A proline in a loop just past the end of a β-strand was the landmark of this site, offering the flat, nonpolar face of its ring to an approaching binder. The target was a bacterial ChrB C-terminal domain-containing protein, and the binder was a 117-residue nanobody.

Target sequence: MKWITWSGVGVDRIACAWLIRRMVDRDAEFIFIPRGSDWKQLDGIAFDIPGANLSHRRGRCTFCTVLKEYSISDRTMDQICAIVDAADSVNDLLPPPEAAGIDVICRGLIKVLKHDVKALEVGAILFEALYVQLAEEFQ

Starting nanobody: QLQLVESGGGLVQAGGSLRLSCTASGSDQDMGWFRQGPGKEREFVAVIQAVTGRTMYVDSVKGRFTISRDNAKNTLYLQMNSLKSEDTAVYYCAAFRTEDGRLKLYWGKGTRVTVSS

Folding the sequences together gives this model.
Amino acid sequence: MKWITWSGVGVDRIACAWLIRRMVDRDAEFIFIPRGSDWKQLDGIAFDIPGANLSHRRGRCTFCTVLKEYSISDRTMDQICAIVDAADSVNDLLPPPEAAGIDVICRGLIKVLKHDVKALEVGAILFEALYVQLAEEFQ
Amino acid sequence: QLQLVESGGGLVQAGGSLRLSCTASGSDQDMGWFRQGPGKEREFVAVIQAVTGRTMYVDSVKGRFTISRDNAKNTLYLQMNSLKSEDTAVYYCAAFRTEDGRLKLYWGKGTRVTVSS
Repeated sequence: MKWITWSGVGVDRIACAWLIRRMVDRDAEFIFIPRGSDWKQLDGIAFDIPGANLSHRRGRCTFCTVLKEYSISDRTMDQICAIVDAADSVNDLLPPPEAAGIDVICRGLIKVLKHDVKALEVGAILFEALYVQLAEEFQ
Repeated sequence: QLQLVESGGGLVQAGGSLRLSCTASGSDQDMGWFRQGPGKEREFVAVIQAVTGRTMYVDSVKGRFTISRDNAKNTLYLQMNSLKSEDTAVYYCAAFRTEDGRLKLYWGKGTRVTVSS
């Protein structure tokens, strides 16, 4: 399935792409379009675009919306939702300790790799490592 | 600096074809076409990703337009078939480039396509 989002990915879209391919659509093909494009006329599922079903909702990042919309019940994913939400926003008074680090690394990924698709590939390893580490802590 | 030069626009009758070209001066980046019709806002037409070769089209041109790229010449193409009067617009080449950690969108000057009945 084709999945559509804005070019110039950051922490939320990188995390969403990891989650989508892991839990929603193993064969996901990500397409990046410039901001302001008329995405409603495109044949694919939009995410993290204003007005899309899979977007920021009720003050929460798109990653958290994907968990809700696909009924993903997982304690570790809920913790990652909090981390990504805090990394994507500066308004959290007591952010999870991982949020600042993940934000800085994701900002660096696009600078180093220069291509959204490559940033998603490396970012998927980052978020899988985060998942595995946090899942062990729930033992 | 990334520079984009379009060519291939002109006057064509409905049902006809045109091929637009865009030569880029810069690095291998994702590229696309946008258009602006009379009295309308600029709208997305098509994109091609540099790394994967994946394409996306606006529904109104799907099956009629084909985006392609010659990497050796760093040239983007738009083959436009079965042209309609609604396709009358200035067509803009676009490229997506990362500068200072932010994605920037670069535009050509545009090439005019007029489709007459």

Numbering runs sequentially along each chain and follows no antibody scheme. Every effect below came from comparing how well predicted interfaces were rated, so structures and outcomes alike were computed, not measured.

In the starting model, binder F34, F96 and L105 gathered around that proline, target P34. The nanobody's CDR2 region lay across the preceding strand, with Q49, R54 and M56 against target I31, while binder D59 and K62 made polar links to target Q41 and D43. Each variant was compared with the parent sequence, meaning the best design at that point.

L105I, in CDR3, underperformed the parent sequence in silico. The leucine had rested against target P34, whereas the isoleucine variant could not be placed reliably on the target. The two side chains are equally large and similarly hydrophobic, so shape was the likely issue: isoleucine branches next to the backbone and may have met the proline ring less comfortably.

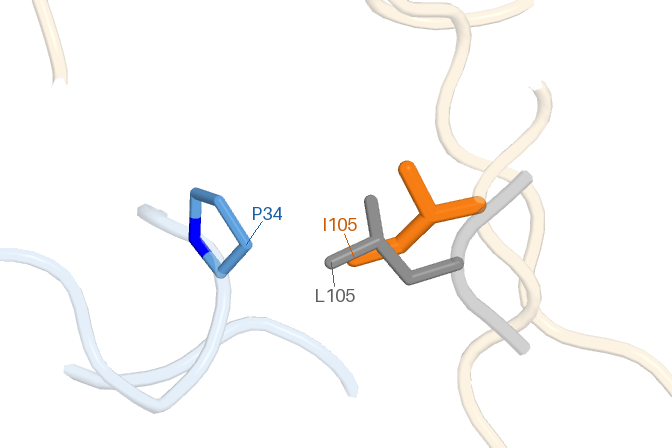
Binder substitution L105I beside target P34, with the old side chain in gray, the new one in orange and the target in blue. Only one of the repeated predictions is pictured each time, with dashes for its possible hydrogen bonds; the description keeps to bonds found in a majority of the models.

D28L, in CDR1, underperformed in silico. The aspartate had only grazed target H115, and with leucine the model settled on no dependable binding mode. So faint a contact explains little, although putting a greasy side chain in place of a charged one at the edge of the interface may have been unfavorable.

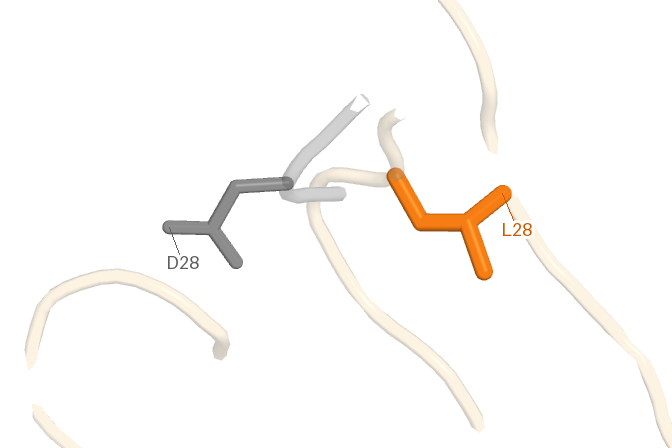
Binder substitution D28L, with no target residue near enough to be drawn.

With F96H, near the start of CDR3, the nanobody underperformed in silico. Phenylalanine had lain against target P34, and the histidine variant's position on the target was uncertain. Aromatic faces pair well with the ring hydrogens of proline, and the smaller, more polar imidazole probably made a poorer partner.

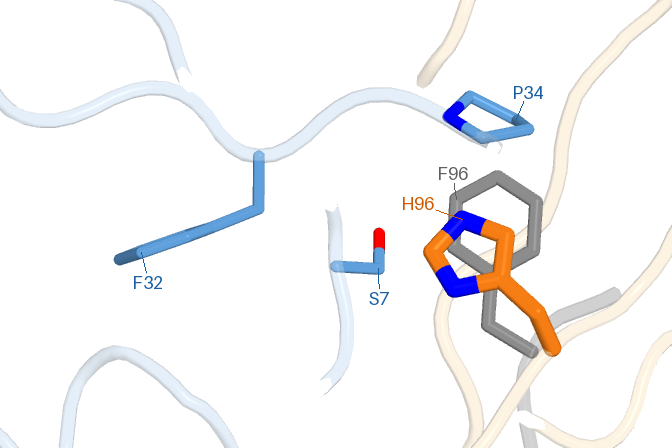
Binder substitution F96H with target S7, F32 and P34.

V47M, at the base of CDR2, outperformed the parent sequence in silico and was carried forward. Valine had scarcely reached target I31, F32 and I33, but methionine packed against F32 and I33. Hydrogen bonds also appeared elsewhere, from binder D28 to target H115 and from binder Q49 to the backbone of target F32. The longer, flexible side chain plausibly filled a gap over the strand and helped the surrounding interface to settle.

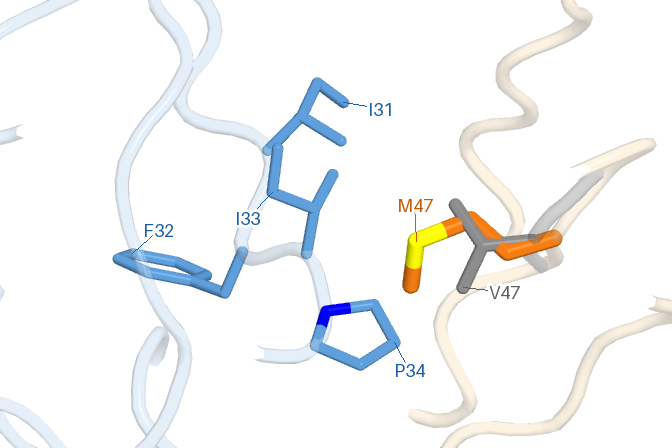
Binder substitution V47M alongside target I31, F32, I33 and P34.

V51N, in the CDR2 loop, underperformed the new parent sequence by a wide margin in silico. Valine had nestled against target H115 and K118, and no trustworthy complex emerged with asparagine. Although those target residues are polar, a histidine ring and a lysine's methylene chain both offer surface for packing, which a compact hydrophobic group presumably used better than an amide could.

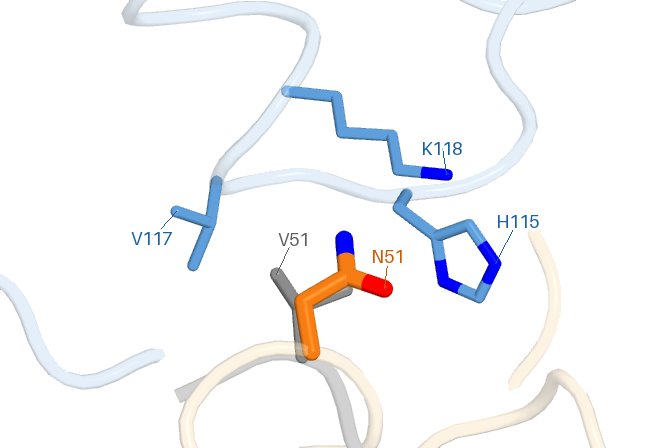
Binder substitution V51N near target H115, V117 and K118.

Q49A, also in CDR2, underperformed severely in silico. In the parent sequence, the glutamine hydrogen-bonded to the backbone of target F30 and F32 while leaning on I31 between them. The alanine variant had no well-defined placement. A glutamine amide can both donate and accept hydrogen bonds, which suits the exposed backbone of a strand, and a methyl group most likely left that backbone without a partner.

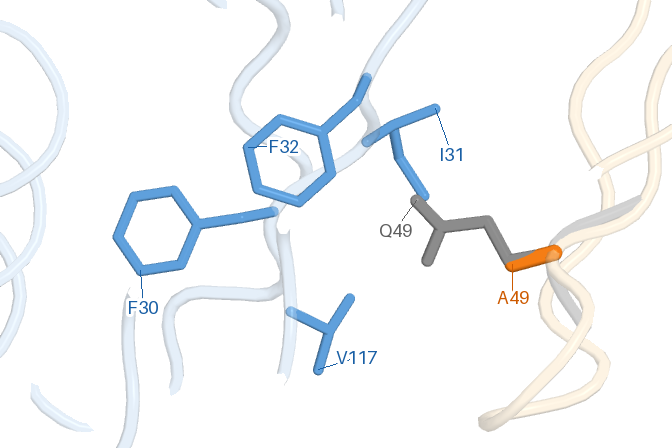
The Q49A variant laid onto the parent sequence's pose, with target F30, I31, F32 and V117.

The M56V variant, altered on the far side of CDR2, underperformed in silico. Methionine had stretched across target K2, I4, I31 and L42. Valine kept I31 and L42 but no longer touched K2 or I4. Being hydrophobic was apparently not enough here, since covering the whole patch also took length.

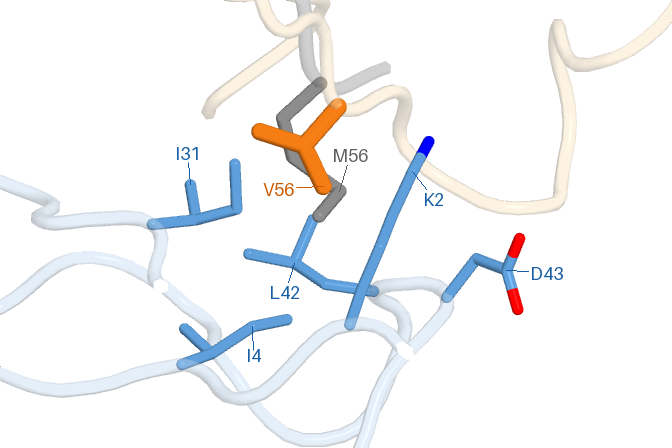
Binder substitution M56V among target K2, I4, I31, L42 and D43.

D28N underperformed heavily in silico. With M47 in place, the aspartate was hydrogen-bonded to target H115, with a backbone hydrogen bond joining the same pair, and the asparagine variant gave no convincing arrangement. Asparagine has nearly the same shape and can still form hydrogen bonds, so the carboxylate itself may have mattered. That reading also fits the earlier result with leucine.

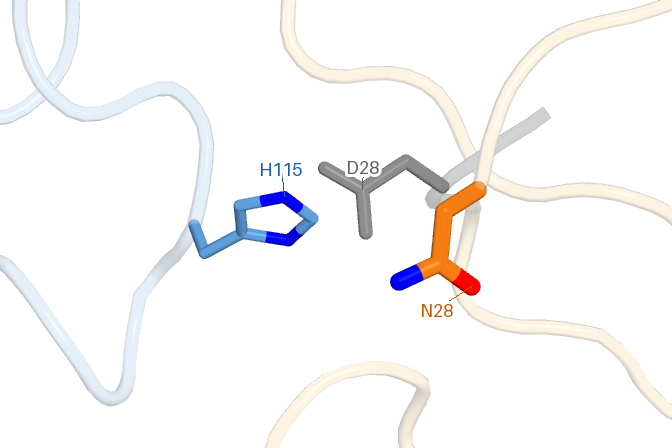
Binder substitution D28N next to target H115.

For T52M, at the tip of CDR2, the outcome was a large underperformance in silico. Threonine had sat against V117, on a target helix, and the methionine variant could not be positioned with any certainty. A short side chain already spanned this gap, so a longer one may have crowded the helix or disturbed the turn of the loop.

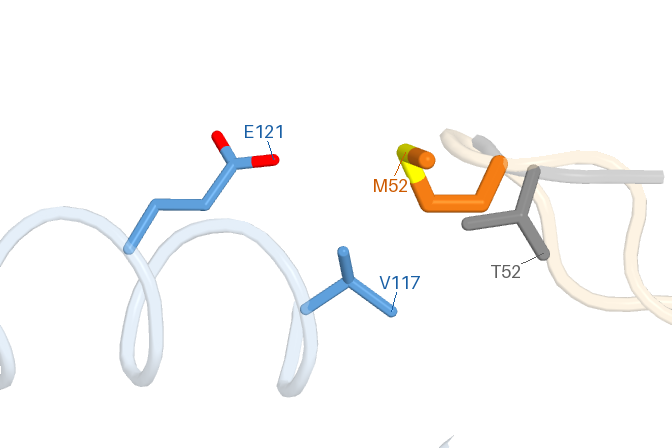
Binder substitution T52M with target V117 and E121.

Q49R greatly underperformed the parent sequence in silico. Where glutamine had engaged the backbone of target F30 and F32 and touched I31, arginine yielded no reliable complex. Its side chain is longer, positively charged and able only to donate hydrogen bonds. Together with the alanine result, this suggested that the position depended on the particular reach and bonding pattern of glutamine.

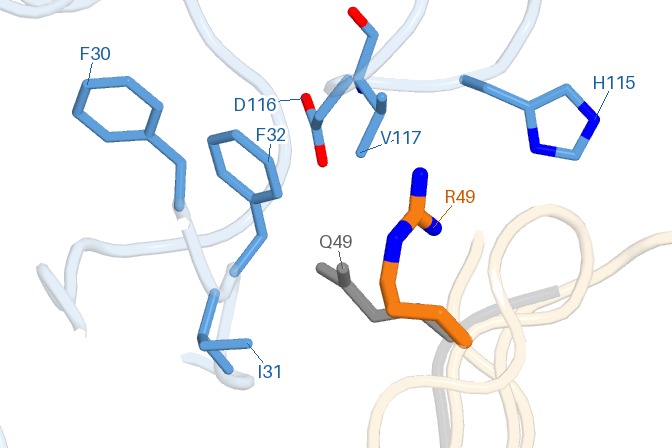
The Q49R variant superposed on the parent sequence's pose, with target F30, I31, F32, H115, D116 and V117.

R54Y, in CDR2, underperformed sharply in silico. The arginine had formed a salt bridge with target E29 and lain along E29 and I31, though it also came close to the like charge of target R21. With tyrosine, the binding mode was left unresolved. A neutral ring cannot supply that salt bridge, and in this background the interface may have been unable to spare it.

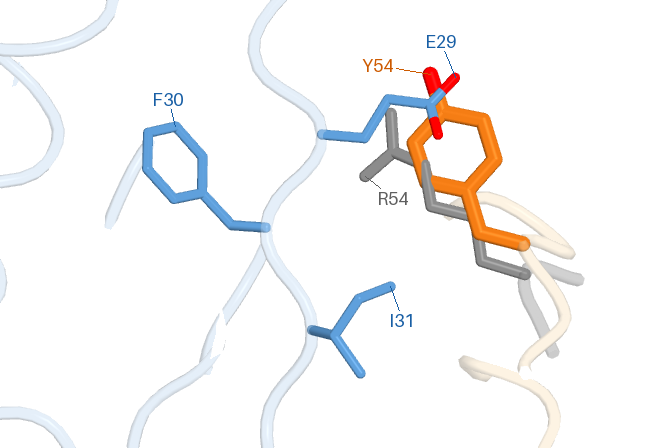
Binder substitution R54Y beside target E29, F30 and I31.

T55L, one position along, underperformed in silico. The backbone hydrogen bond to target K2 survived, as a main-chain interaction often does when the side chain changes. However, neighboring binder M56 lost its packing against K2. Threonine favors extended backbone conformations, so leucine may have shifted this segment enough to move the methionine.

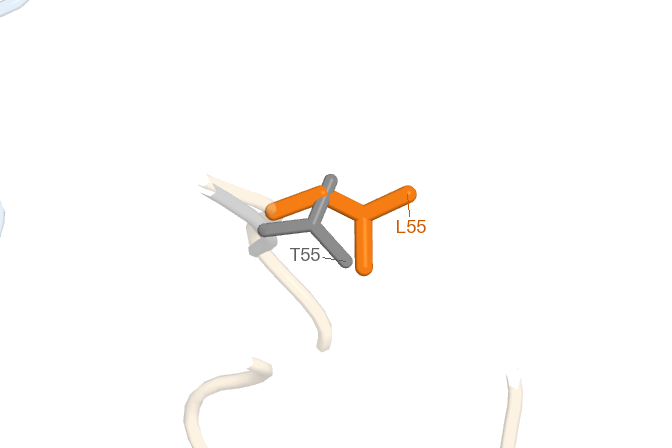
Binder substitution T55L, with no target residue within drawing range.

In silico, M56Y underperformed by a large amount. Methionine had followed the surface formed by target K2, I4, I31 and L42, while the tyrosine variant found no credible seat on the target. A rigid ring with a polar tip probably could not adapt to that contour. With valine also falling short, the position seemed to prefer a long, slender, flexible side chain.

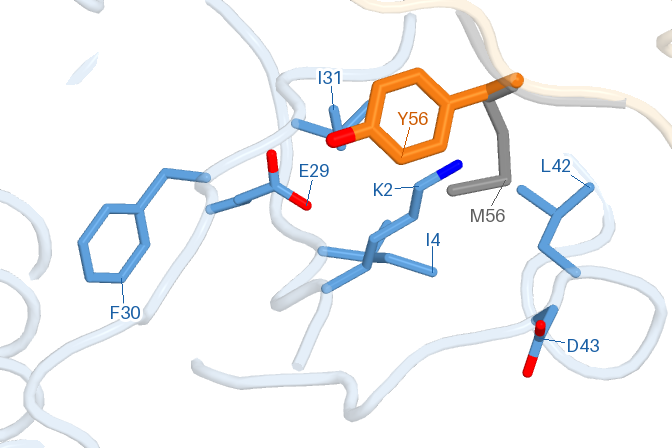
The M56Y variant overlaid on the parent sequence's pose, with target residues including K2, I4, I31 and L42.

F96W outperformed the parent sequence by a wide margin in silico and was kept alongside V47M. Tryptophan lay against target P34 just as phenylalanine had, so no new partner accounted for the gain. The likeliest explanation is that the broad, electron-rich indole covered the proline more effectively. This agrees with the order seen at this position, with histidine below phenylalanine and tryptophan well above it.

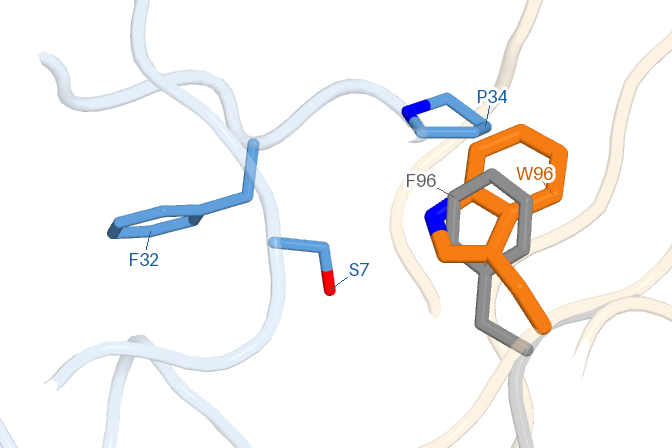
Binder substitution F96W with target S7, F32 and P34.

R54Y, now made in the parent sequence containing W96, performed about level with it in silico. Tyrosine retained the packing against target E29 and I31, giving up the salt bridge to E29 but also removing the like-charge approach to target R21. Binder V51 additionally picked up target V117. The substitution was not kept. Its contrast with the earlier attempt suggested that a better fit at P34 had made the salt bridge dispensable, a reminder that a substitution's effect can depend on the rest of the sequence.

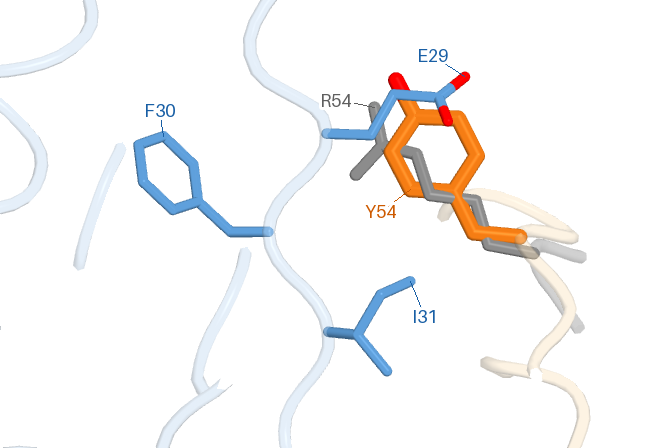
Binder substitution R54Y shown with target E29, F30 and I31.

T98L, in CDR3, outperformed in silico and joined the parent sequence. Threonine had touched only target I110, whereas leucine kept that contact and extended to K114 and H115 in the adjoining loop. Binder M47 lost its contact with target I33, but the wider nonpolar coverage, presumably of the lysine's chain and the histidine's ring, appeared to outweigh that loss.

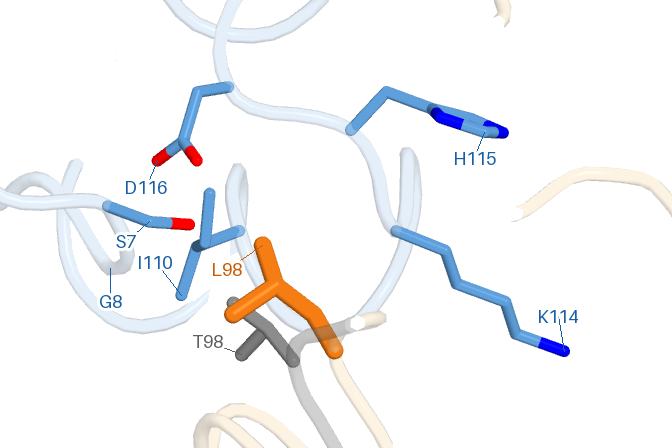
Binder substitution T98L amid target S7, G8, I110, K114, H115 and D116.

L105W strongly underperformed the parent sequence in silico. Tryptophan still met target P34, binder M47 regained target I33, and binder R54 added a hydrogen bond to the backbone of target F30. Against that, binder M56 came away from target I4 and binder L103 from target S7. These scattered changes hinted that another bulky ring near W96 had nudged the nanobody out of its fit. As with isoleucine, leucine's shape seemed better matched to the space.

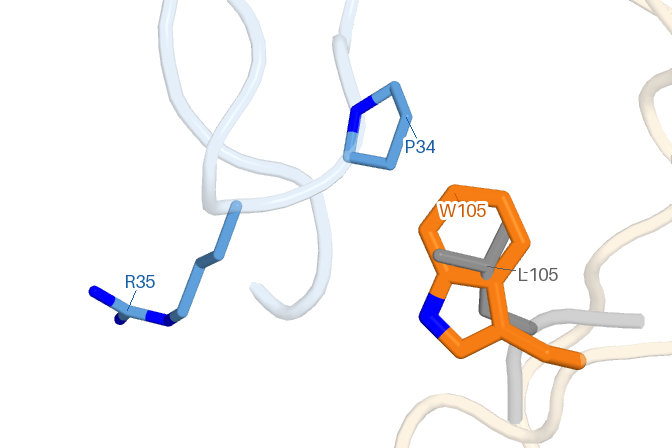
Binder substitution L105W next to target P34 and R35.

The best design overall was V47M+F96W+T98L, which far outperformed the starting nanobody in silico and had a confidently predicted interface.

Final nanobody: QLQLVESGGGLVQAGGSLRLSCTASGSDQDMGWFRQGPGKEREFVAMIQAVTGRTMYVDSVKGRFTISRDNAKNTLYLQMNSLKSEDTAVYYCAAWRLEDGRLKLYWGKGTRVTVSS

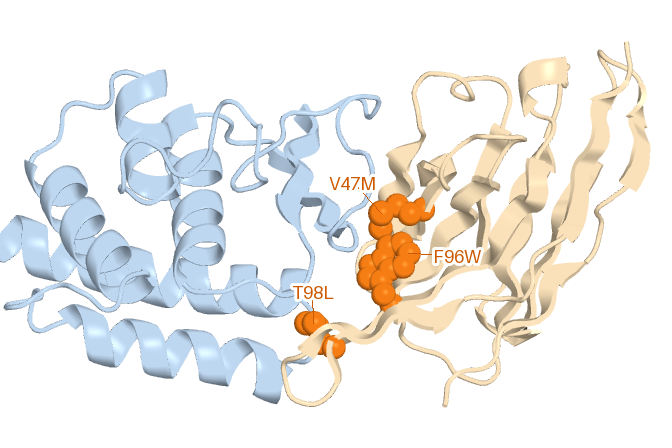
The whole final complex, with the target in pale blue, the binder in pale orange and the side chains that differ from the start as orange spheres.

Taken together, the predictions favored a binder that covered target P34 and engaged the strand leading into it. At the proline, that meant a large aromatic at binder position 96, best of all tryptophan, accompanied by leucine at 105. Along the strand, it meant glutamine at 49 to hydrogen-bond with the backbone of target F30 and F32, and flexible methionines at 47 and 56. In the final model both methionines touched target I31, and M56 also spread over K2, I4, L42 and D43. Around target H115 and its flanking helices, the preferred binder residues were aspartate at 28, compact valine and threonine at 51 and 52, and leucine at 98. Threonine was favored at 55, while arginine at 54 could give way to tyrosine only once W96 was present. The polar links from binder D59 and K62 persisted, but their importance went untested.

The predictions disfavored replacing the amide at 49, removing the charge at 28, putting more polar side chains at 51 or 96, branching close to the backbone at 56 or 105, and adding bulk at 52, 55, 56 or 105. Extra size helped the modelled interface only at 47, 96 and 98, where a larger hydrophobic side chain appeared to have target surface left to cover.